# Mutations in a minibinder against an ApaG domain

The target is an ApaG domain from Actinomycetota.

Target sequence: MQILSALFVESFEFRQVEGPATRIDLNGVYFSRAVGSFPTALEPHLIVLIRCGADESGSAALEVVFQREGEEIARNRQPVMIEPGKFGYQLVKGELEFTTPGTVEAHCRLANESADPLIVPLTVLPPVEVV

Starting binder sequence: NRLKVRIIAKKRQVKSGNYEADLYTDIIDLDTGKVVDKLLQFLFVPSKDLDIAKKAIQEFVDWVVRDKGAEYYELEVIEQ

The two are predicted to dock like this:
Amino acid sequence: MQILSALFVESFEFRQVEGPATRIDLNGVYFSRAVGSFPTALEPHLIVLIRCGADESGSAALEVVFQREGEEIARNRQPVMIEPGKFGYQLVKGELEFTTPGTVEAHCRLANESADPLIVPLTVLPPVEVV
Amino acid sequence: NRLKVRIIAKKRQVKSGNYEADLYTDIIDLDTGKVVDKLLQFLFVPSKDLDIAKKAIQEFVDWVVRDKGAEYYELEVIEQ
């Protein structure tokens, strides 16, 4: 299996469409966010697009390590089931505390893969002043 | 080593009627009694049926037990 991309989103919704089909609506792709004060708690949603090759088993584990300044601050681990030759999404939610402004990195990898992780940054900014 | 999985699932029904759960997982070494790993999981269940949501949580628990090779598990479900 191969991670193709990952995005932080403000929200998502599942929509039923014609027949038994479902769509996912992704709202507010972002890489930075201002907050009102510190300390703050954030629960960012990350969506991970994964491809399963036609010759693969269709089963893996997704691990997402949230790091700040090289230190693990949270970790998600979940099953991935994708029909061989197809694509799938995985939804991940961080639970992160920030005492100061700065960047968290989501390091996304599939277990048993030797490939480097896909790294997605989220920068938390102090309150914006009007000038 | 001999391992236990301890999961706290904070389950809620969202405005669409679907279910979500935040799963807080501790992996515990039974020989030392210490937590040797911690995981956070987010589970979205695109269904308004509570029984489907309960099944999804149990399937996740069963998967974690297999993934870690644990001997047994403890599950607490908290309604939010």
């Amino acid at each position: 299996m191969q991670i193709l991309s990952a995005l932080f989103v403000e929200s998502f919704e599942f929509r039923q469409v014609e027949g038994p089909a479902t769509r996912i609506d992704l709202n507010g792709v972002y890489f930075s966010r201002a907050v009102g004060s510190f300390p703050t708690a954030l629960e960012p949603h990350l969506i991970v697009l994964i491809r399963c090759g036609a010759d693969e088993s269709g089963s893996a584990a997704l691990e997402v390590v949230f790091q700040r300044e090289g230190e693990e601050i949270a970790r998600n681990r979940q099953p991935v089931m994708i029909e061989p030759g197809k694509f799938g999404y995985q939804l991940v939610k961080g639970e992160l505390e920030f005492t100061t402004p700065g960047t968290v990195e989501a390091h996304c990898r599939l277990a048993n893969e030797s490939a480097d992780p896909l790294i997605v940054p989220l920068t938390v900014l102090p309150p914006v002043e009007v000038v | 080593n001999r391992l236990k999985v301890r999961i706290i699932a904070k389950k809620r029904q969202v405005k669409s009627g679907n279910y979500e759960a935040d799963l807080y997982t501790d992996i515990i070494d039974l020989d030392t009694g210490k937590v040797v790993d911690k995981l956070l999981q987010f589970l979205f269940v695109p269904s308004k049926d509570l029984d489907i949501a309960k099944k999804a949580i149990q399937e996740f628990v069963d998967w974690v037990v297999r993934d870690k090779g644990a001997e047994y598990y403890e599950l607490e479900v908290i309604e939010q």

All structures and effects described here are computed predictions, and none has been tested experimentally.

(1) The first mutant carries glutamine in place of Leu39, Phe42 and Asp67, and leucine in place of Phe44; predicted affinity falls far below that of the starting design, which remains the incumbent. Originally, Leu39 rests on target Arg75 and Arg77, Asp67 pairs with that Arg77, and the phenylalanines cover a hydrophobic patch around target Phe12, Phe14 and Leu91. The mutant cannot be placed reliably on the target, and no single mutation can be blamed.

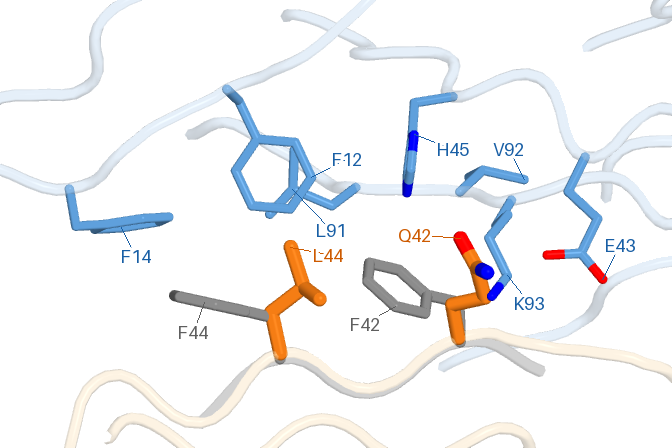
Glutamine in place of Phe42 and leucine in place of Phe44, with old side chains gray, new ones orange, and target residues, including Phe12, Phe14 and Leu91, blue. In every panel, a dashed line is a polar contact in that particular model; only those that persist from model to model count as bonds in the text.

(2) Methionine in place of Trp63 is predicted to be strongly detrimental. From the binder's helix, tryptophan lies across target Ala61, Arg77, Gln78 and Pro79, whereas methionine yields no dependable binding arrangement. A thin, flexible chain probably cannot replace the broad indole ring.

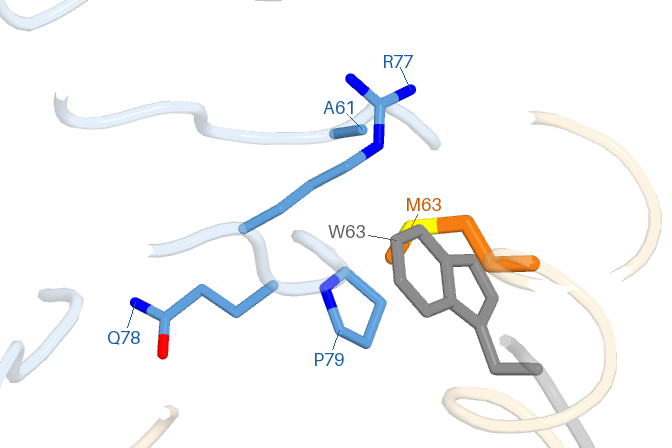
Methionine in place of Trp63, with target Ala61, Arg77, Gln78 and Pro79.

(3) With histidine in place of Leu39, modelled binding improves greatly, and this mutant becomes the incumbent. Both side chains reach from the binder's third strand to target Arg75 and Arg77, so the contacts alone do not explain the gain. A flat ring may stack better against the arginines' planar guanidinium groups. Elsewhere, binder Asp22 now lies near the similarly charged target Glu95.

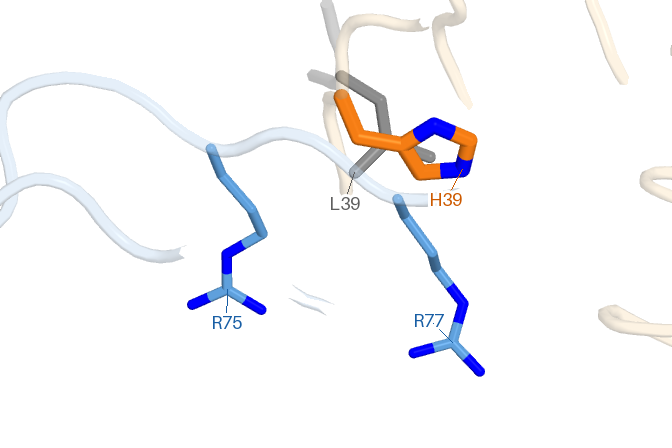
Histidine in place of Leu39, with target Arg75 and Arg77.

(4) The predicted outcome of glutamate in place of Asp67 is no real change in binding. The longer acid keeps the salt bridge from the helix to target Arg77 and adds some packing against it, suggesting that charge matters more than reach. The incumbent retains aspartate.

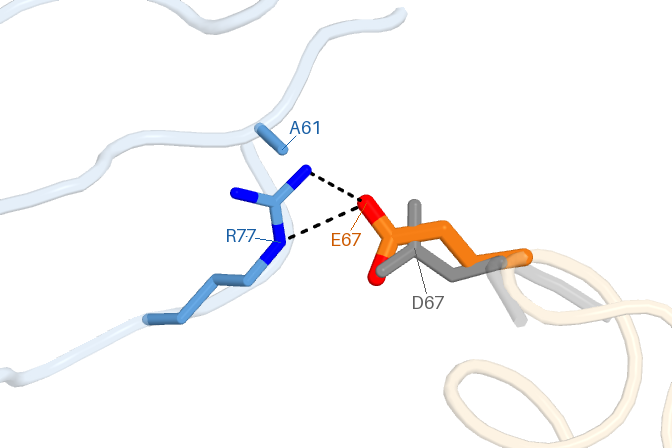
Glutamate in place of Asp67, with target Ala61 and Arg77.

(5) This mutant has glutamate in place of Phe60; computed affinity increases, and the mutation is carried forward. The helix phenylalanine presses against target Pro79, which glutamate only grazes, and binder Phe44 also loses contact with target Leu91. Reduced contact does not readily explain a gain, although a bulky ring may fit poorly here.

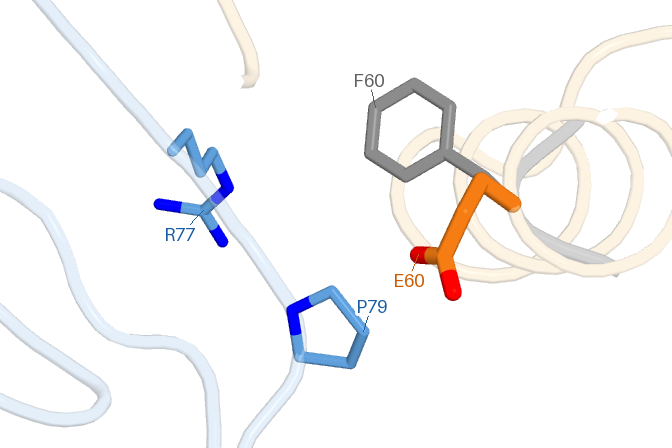
Glutamate in place of Phe60, with target Arg77 and Pro79.

(6) Glutamate in place of Phe42 is modelled as highly detrimental. On the third strand, phenylalanine nestles among target Phe12, His45, Leu91, Val92 and Lys93. Glutamate engages only Phe12 of these, through packing and a backbone hydrogen bond; the binder shifts, and its Leu40 stops packing against target Asn76. This largely nonpolar site seems ill suited to a carboxylate.

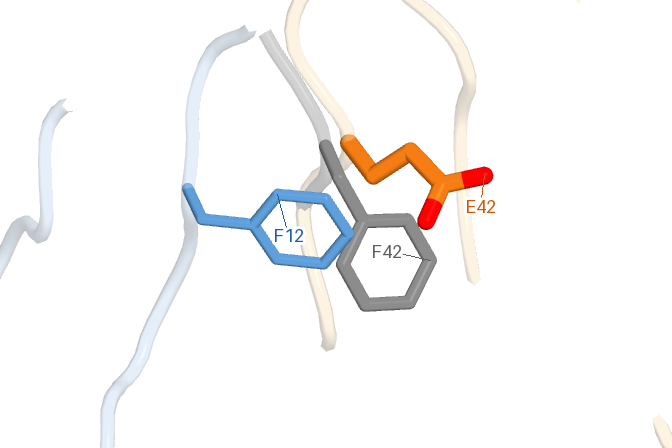
Glutamate in place of Phe42, with target Phe12 and the old binder superimposed on the new placement.

(7) With phenylalanine in place of Glu20, predicted binding is sharply reduced. The second-strand glutamate merely brushes target Phe12, yet the mutant has no well-defined position on the target. So slight a contact leaves the loss unexplained.

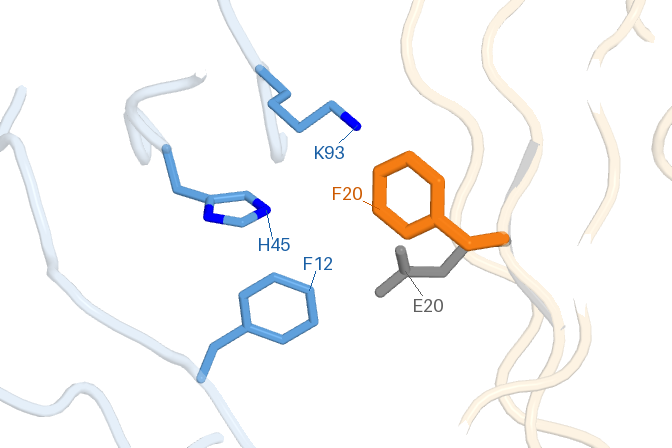
Phenylalanine in place of Glu20, overlaid on the earlier complex with target Phe12, His45 and Lys93.

(8) The computed outcome of histidine in place of Phe42, arginine in place of Phe44, valine in place of Glu60 and glutamine in place of Lys68 is a large loss of binding. No trustworthy complex emerges. Polar replacements for the rings covering target Phe12 and its neighbours plausibly outweigh any relief of repulsion between binder Lys68 and target Arg77, but the effects cannot be separated.

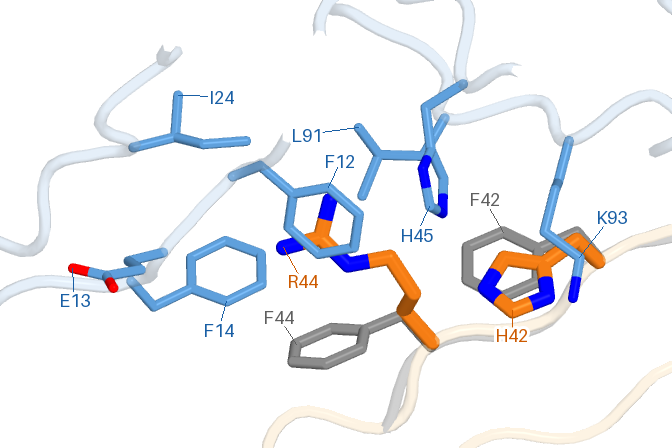
Histidine in place of Phe42 and arginine in place of Phe44, overlaid on the earlier complex near target Phe12, Phe14, His45 and Leu91.

(9) Here the binder has asparagine in place of Asp67; expected affinity drops far below the incumbent's. The amide is similar in size but uncharged, and the salt bridge to target Arg77 disappears. The binder moves, and its Trp63 also leaves that arginine, suggesting that the charge pair helps position the helix.

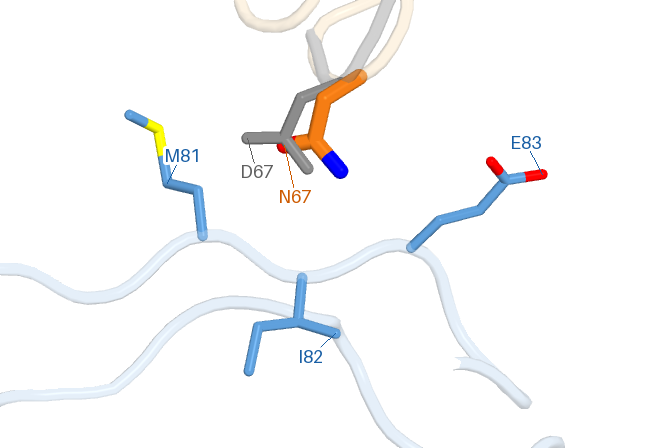
Asparagine in place of Asp67, with target Met81, Ile82 and Glu83 and the old binder superimposed on the new placement.

(10) Asparagine in place of Glu60 is predicted to be beneficial and enters the incumbent. Both residues make only glancing contact with target Pro79, so the contacts offer no clear cause. The progression from phenylalanine through glutamate to asparagine suggests that a compact polar residue suits this helix position.

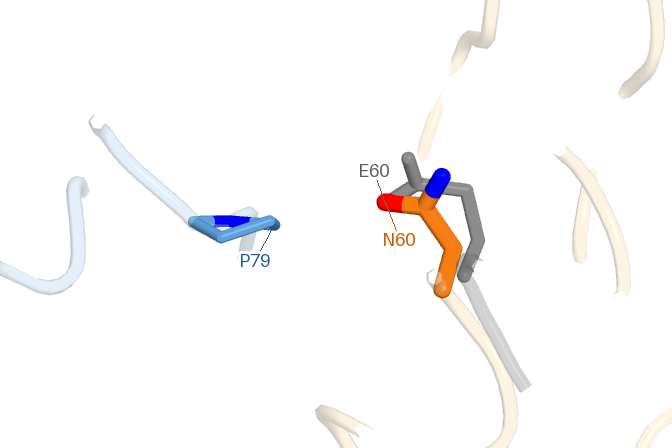
Asparagine in place of Glu60, with target Pro79.

(11) With proline in place of Asp67, modelled binding is much reduced. The salt bridge to target Arg77 is again lost, and the departure of binder Lys68 from that arginine's positive charge does not compensate. Proline may also distort the helix, although the asparagine mutant suggests that losing the acid is enough.

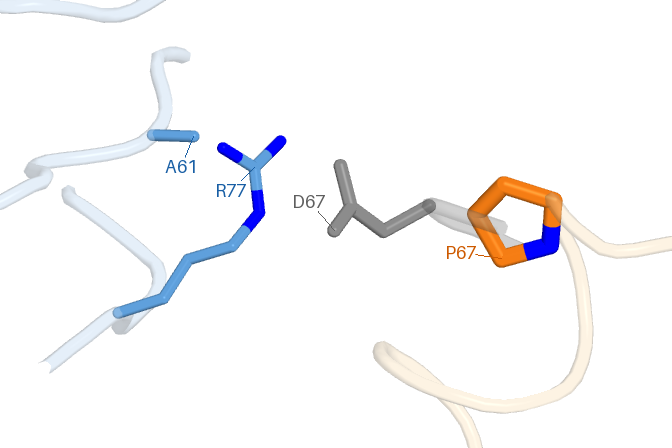
Proline in place of Asp67, with target Ala61 and Arg77.

(12) The predicted outcome of methionine in place of Arg12, lysine in place of Glu20, phenylalanine in place of Tyr24 and isoleucine in place of Phe44 is a severe loss of binding. Methionine removes a positive charge near target Lys93, lysine still skims target Phe12, and isoleucine keeps the contacts with the hydrophobic patch. On the second strand, Phe24 still meets target Glu95 but lacks the hydroxyl that hydrogen-bonded to it. That lost bond and the charge reversal at binder position 20 are possible causes, neither tested alone.

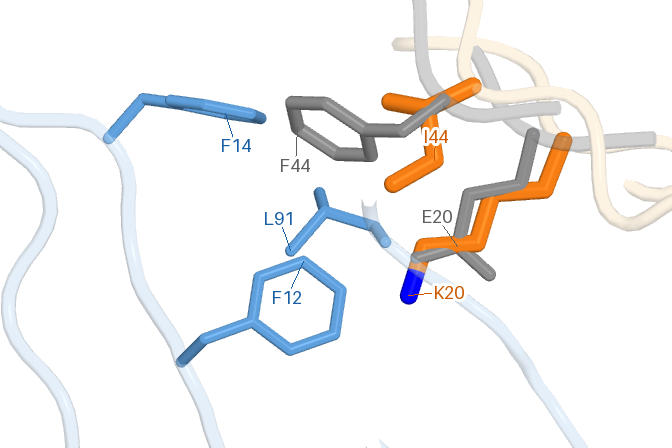
Isoleucine in place of Phe44 and lysine in place of Glu20, with target Phe12, Phe14 and Leu91.

(13) This mutant has phenylalanine in place of His39; computed affinity roughly matches the incumbent's, and histidine stays. Either ring lies against target Arg75 and Arg77, supporting the inference that flat shape, more than polarity, underlies histidine's advantage over leucine.

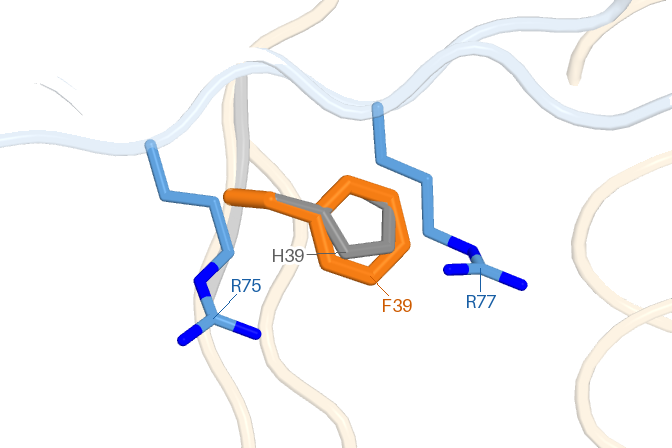
Phenylalanine in place of His39, with target Arg75 and Arg77.

(14) Leucine in place of Gln41 is modelled as inconsequential, leaving the incumbent unchanged. It extends this third-strand position's contact from target Gln78 to Pro79 as well. Binder Phe42 gains a backbone hydrogen bond to target Gln78, and binder Pro46 meets target Phe14, but these additions bring no evident benefit.

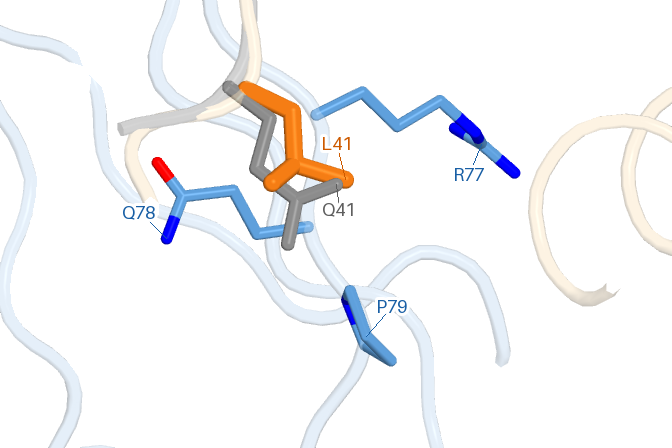
Leucine in place of Gln41, with target Arg77, Gln78 and Pro79.

(15) With serine in place of Leu40, predicted binding is essentially unchanged, and leucine is retained. Packing against target Asn76 and Glu95 disappears, while the backbone hydrogen bonds to target Arg75 and Arg77 persist. This position appears to contribute mainly by pairing the binder's third strand with a target strand.

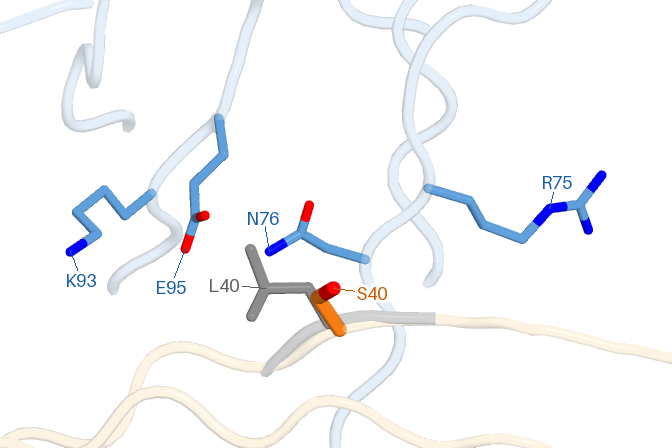
Serine in place of Leu40, with target Arg75, Asn76, Lys93 and Glu95.

(16) The computed outcome of phenylalanine in place of His39, leucine in place of Gln41, proline in place of Phe44 and glutamate in place of Tyr72 is a gain in binding, and all four are carried forward. Phe39 adds contact with target Asn76, which binder Leu40 relinquishes, and Leu41 reaches target Pro79. Pro44 preserves nonpolar contact with target Phe12, Phe14 and Leu91, while position 72, on the fourth strand, makes no lasting contact before or after. The first two mutations are neutral individually, so the gain may come from the other two or from the combination.

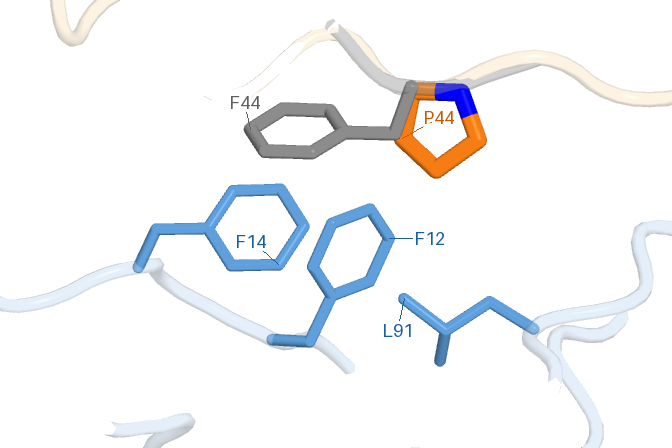
Proline in place of Phe44, with target Phe12, Phe14 and Leu91.

(17) This mutant carries tyrosine in place of Lys10 and Asn60, threonine in place of Leu40 and phenylalanine in place of Trp63; predicted affinity decreases steeply. Position 10 makes no stable contact, Thr40 preserves the strand pairing, and Tyr60 lies on target Pro79 and hydrogen-bonds to the backbone of target Arg77. However, Phe63 no longer reaches that arginine, and binder Phe39, Leu41 and Phe42 each lose some packing. A smaller ring at 63 and renewed bulk at 60 are plausible causes, though neither is isolated.

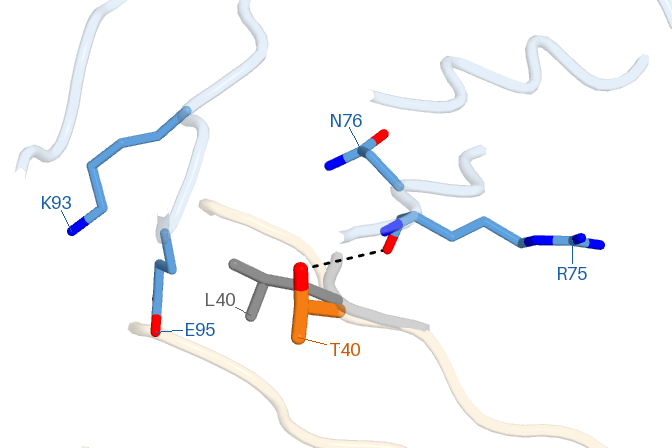
Threonine in place of Leu40, with target Arg75, Asn76, Lys93 and Glu95.

The best design overall is mutant 16, which has a confidently modelled interface and is predicted to bind far better than the start. It differs from the start by Phe39, Leu41, Pro44, Asn60 and Glu72.

Final binder sequence: NRLKVRIIAKKRQVKSGNYEADLYTDIIDLDTGKVVDKFLLFLPVPSKDLDIAKKAIQENVDWVVRDKGAEEYELEVIEQ

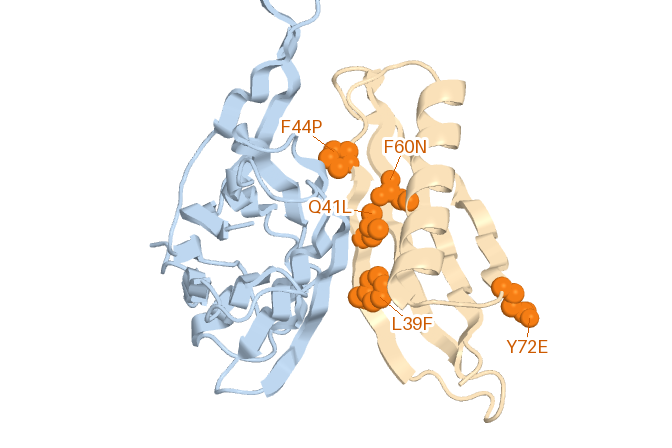
The whole final complex, with the target pale blue, the binder pale orange and side chains that differ from the start as orange spheres.

The predictions favor a binder whose third strand pairs with the target backbone at Arg75 and Arg77 through position 40, where leucine and serine both serve. Along that strand they favor a flat ring at 39 against those arginines and phenylalanine at 42 in the site around target Phe12 and Leu91. Position 41 accepts glutamine or leucine, and the leading designs keep 44 nonpolar, with proline supported only in combination. On the helix, they favor tryptophan at 63, an acid at 67 to pair with target Arg77, and a compact polar residue at 60. Binder Glu20 is best retained, as is Tyr24 on weaker evidence. The changes to avoid are an acid at 42, a smaller side chain at 63, loss of charge at 67, and phenylalanine at 20 or 60.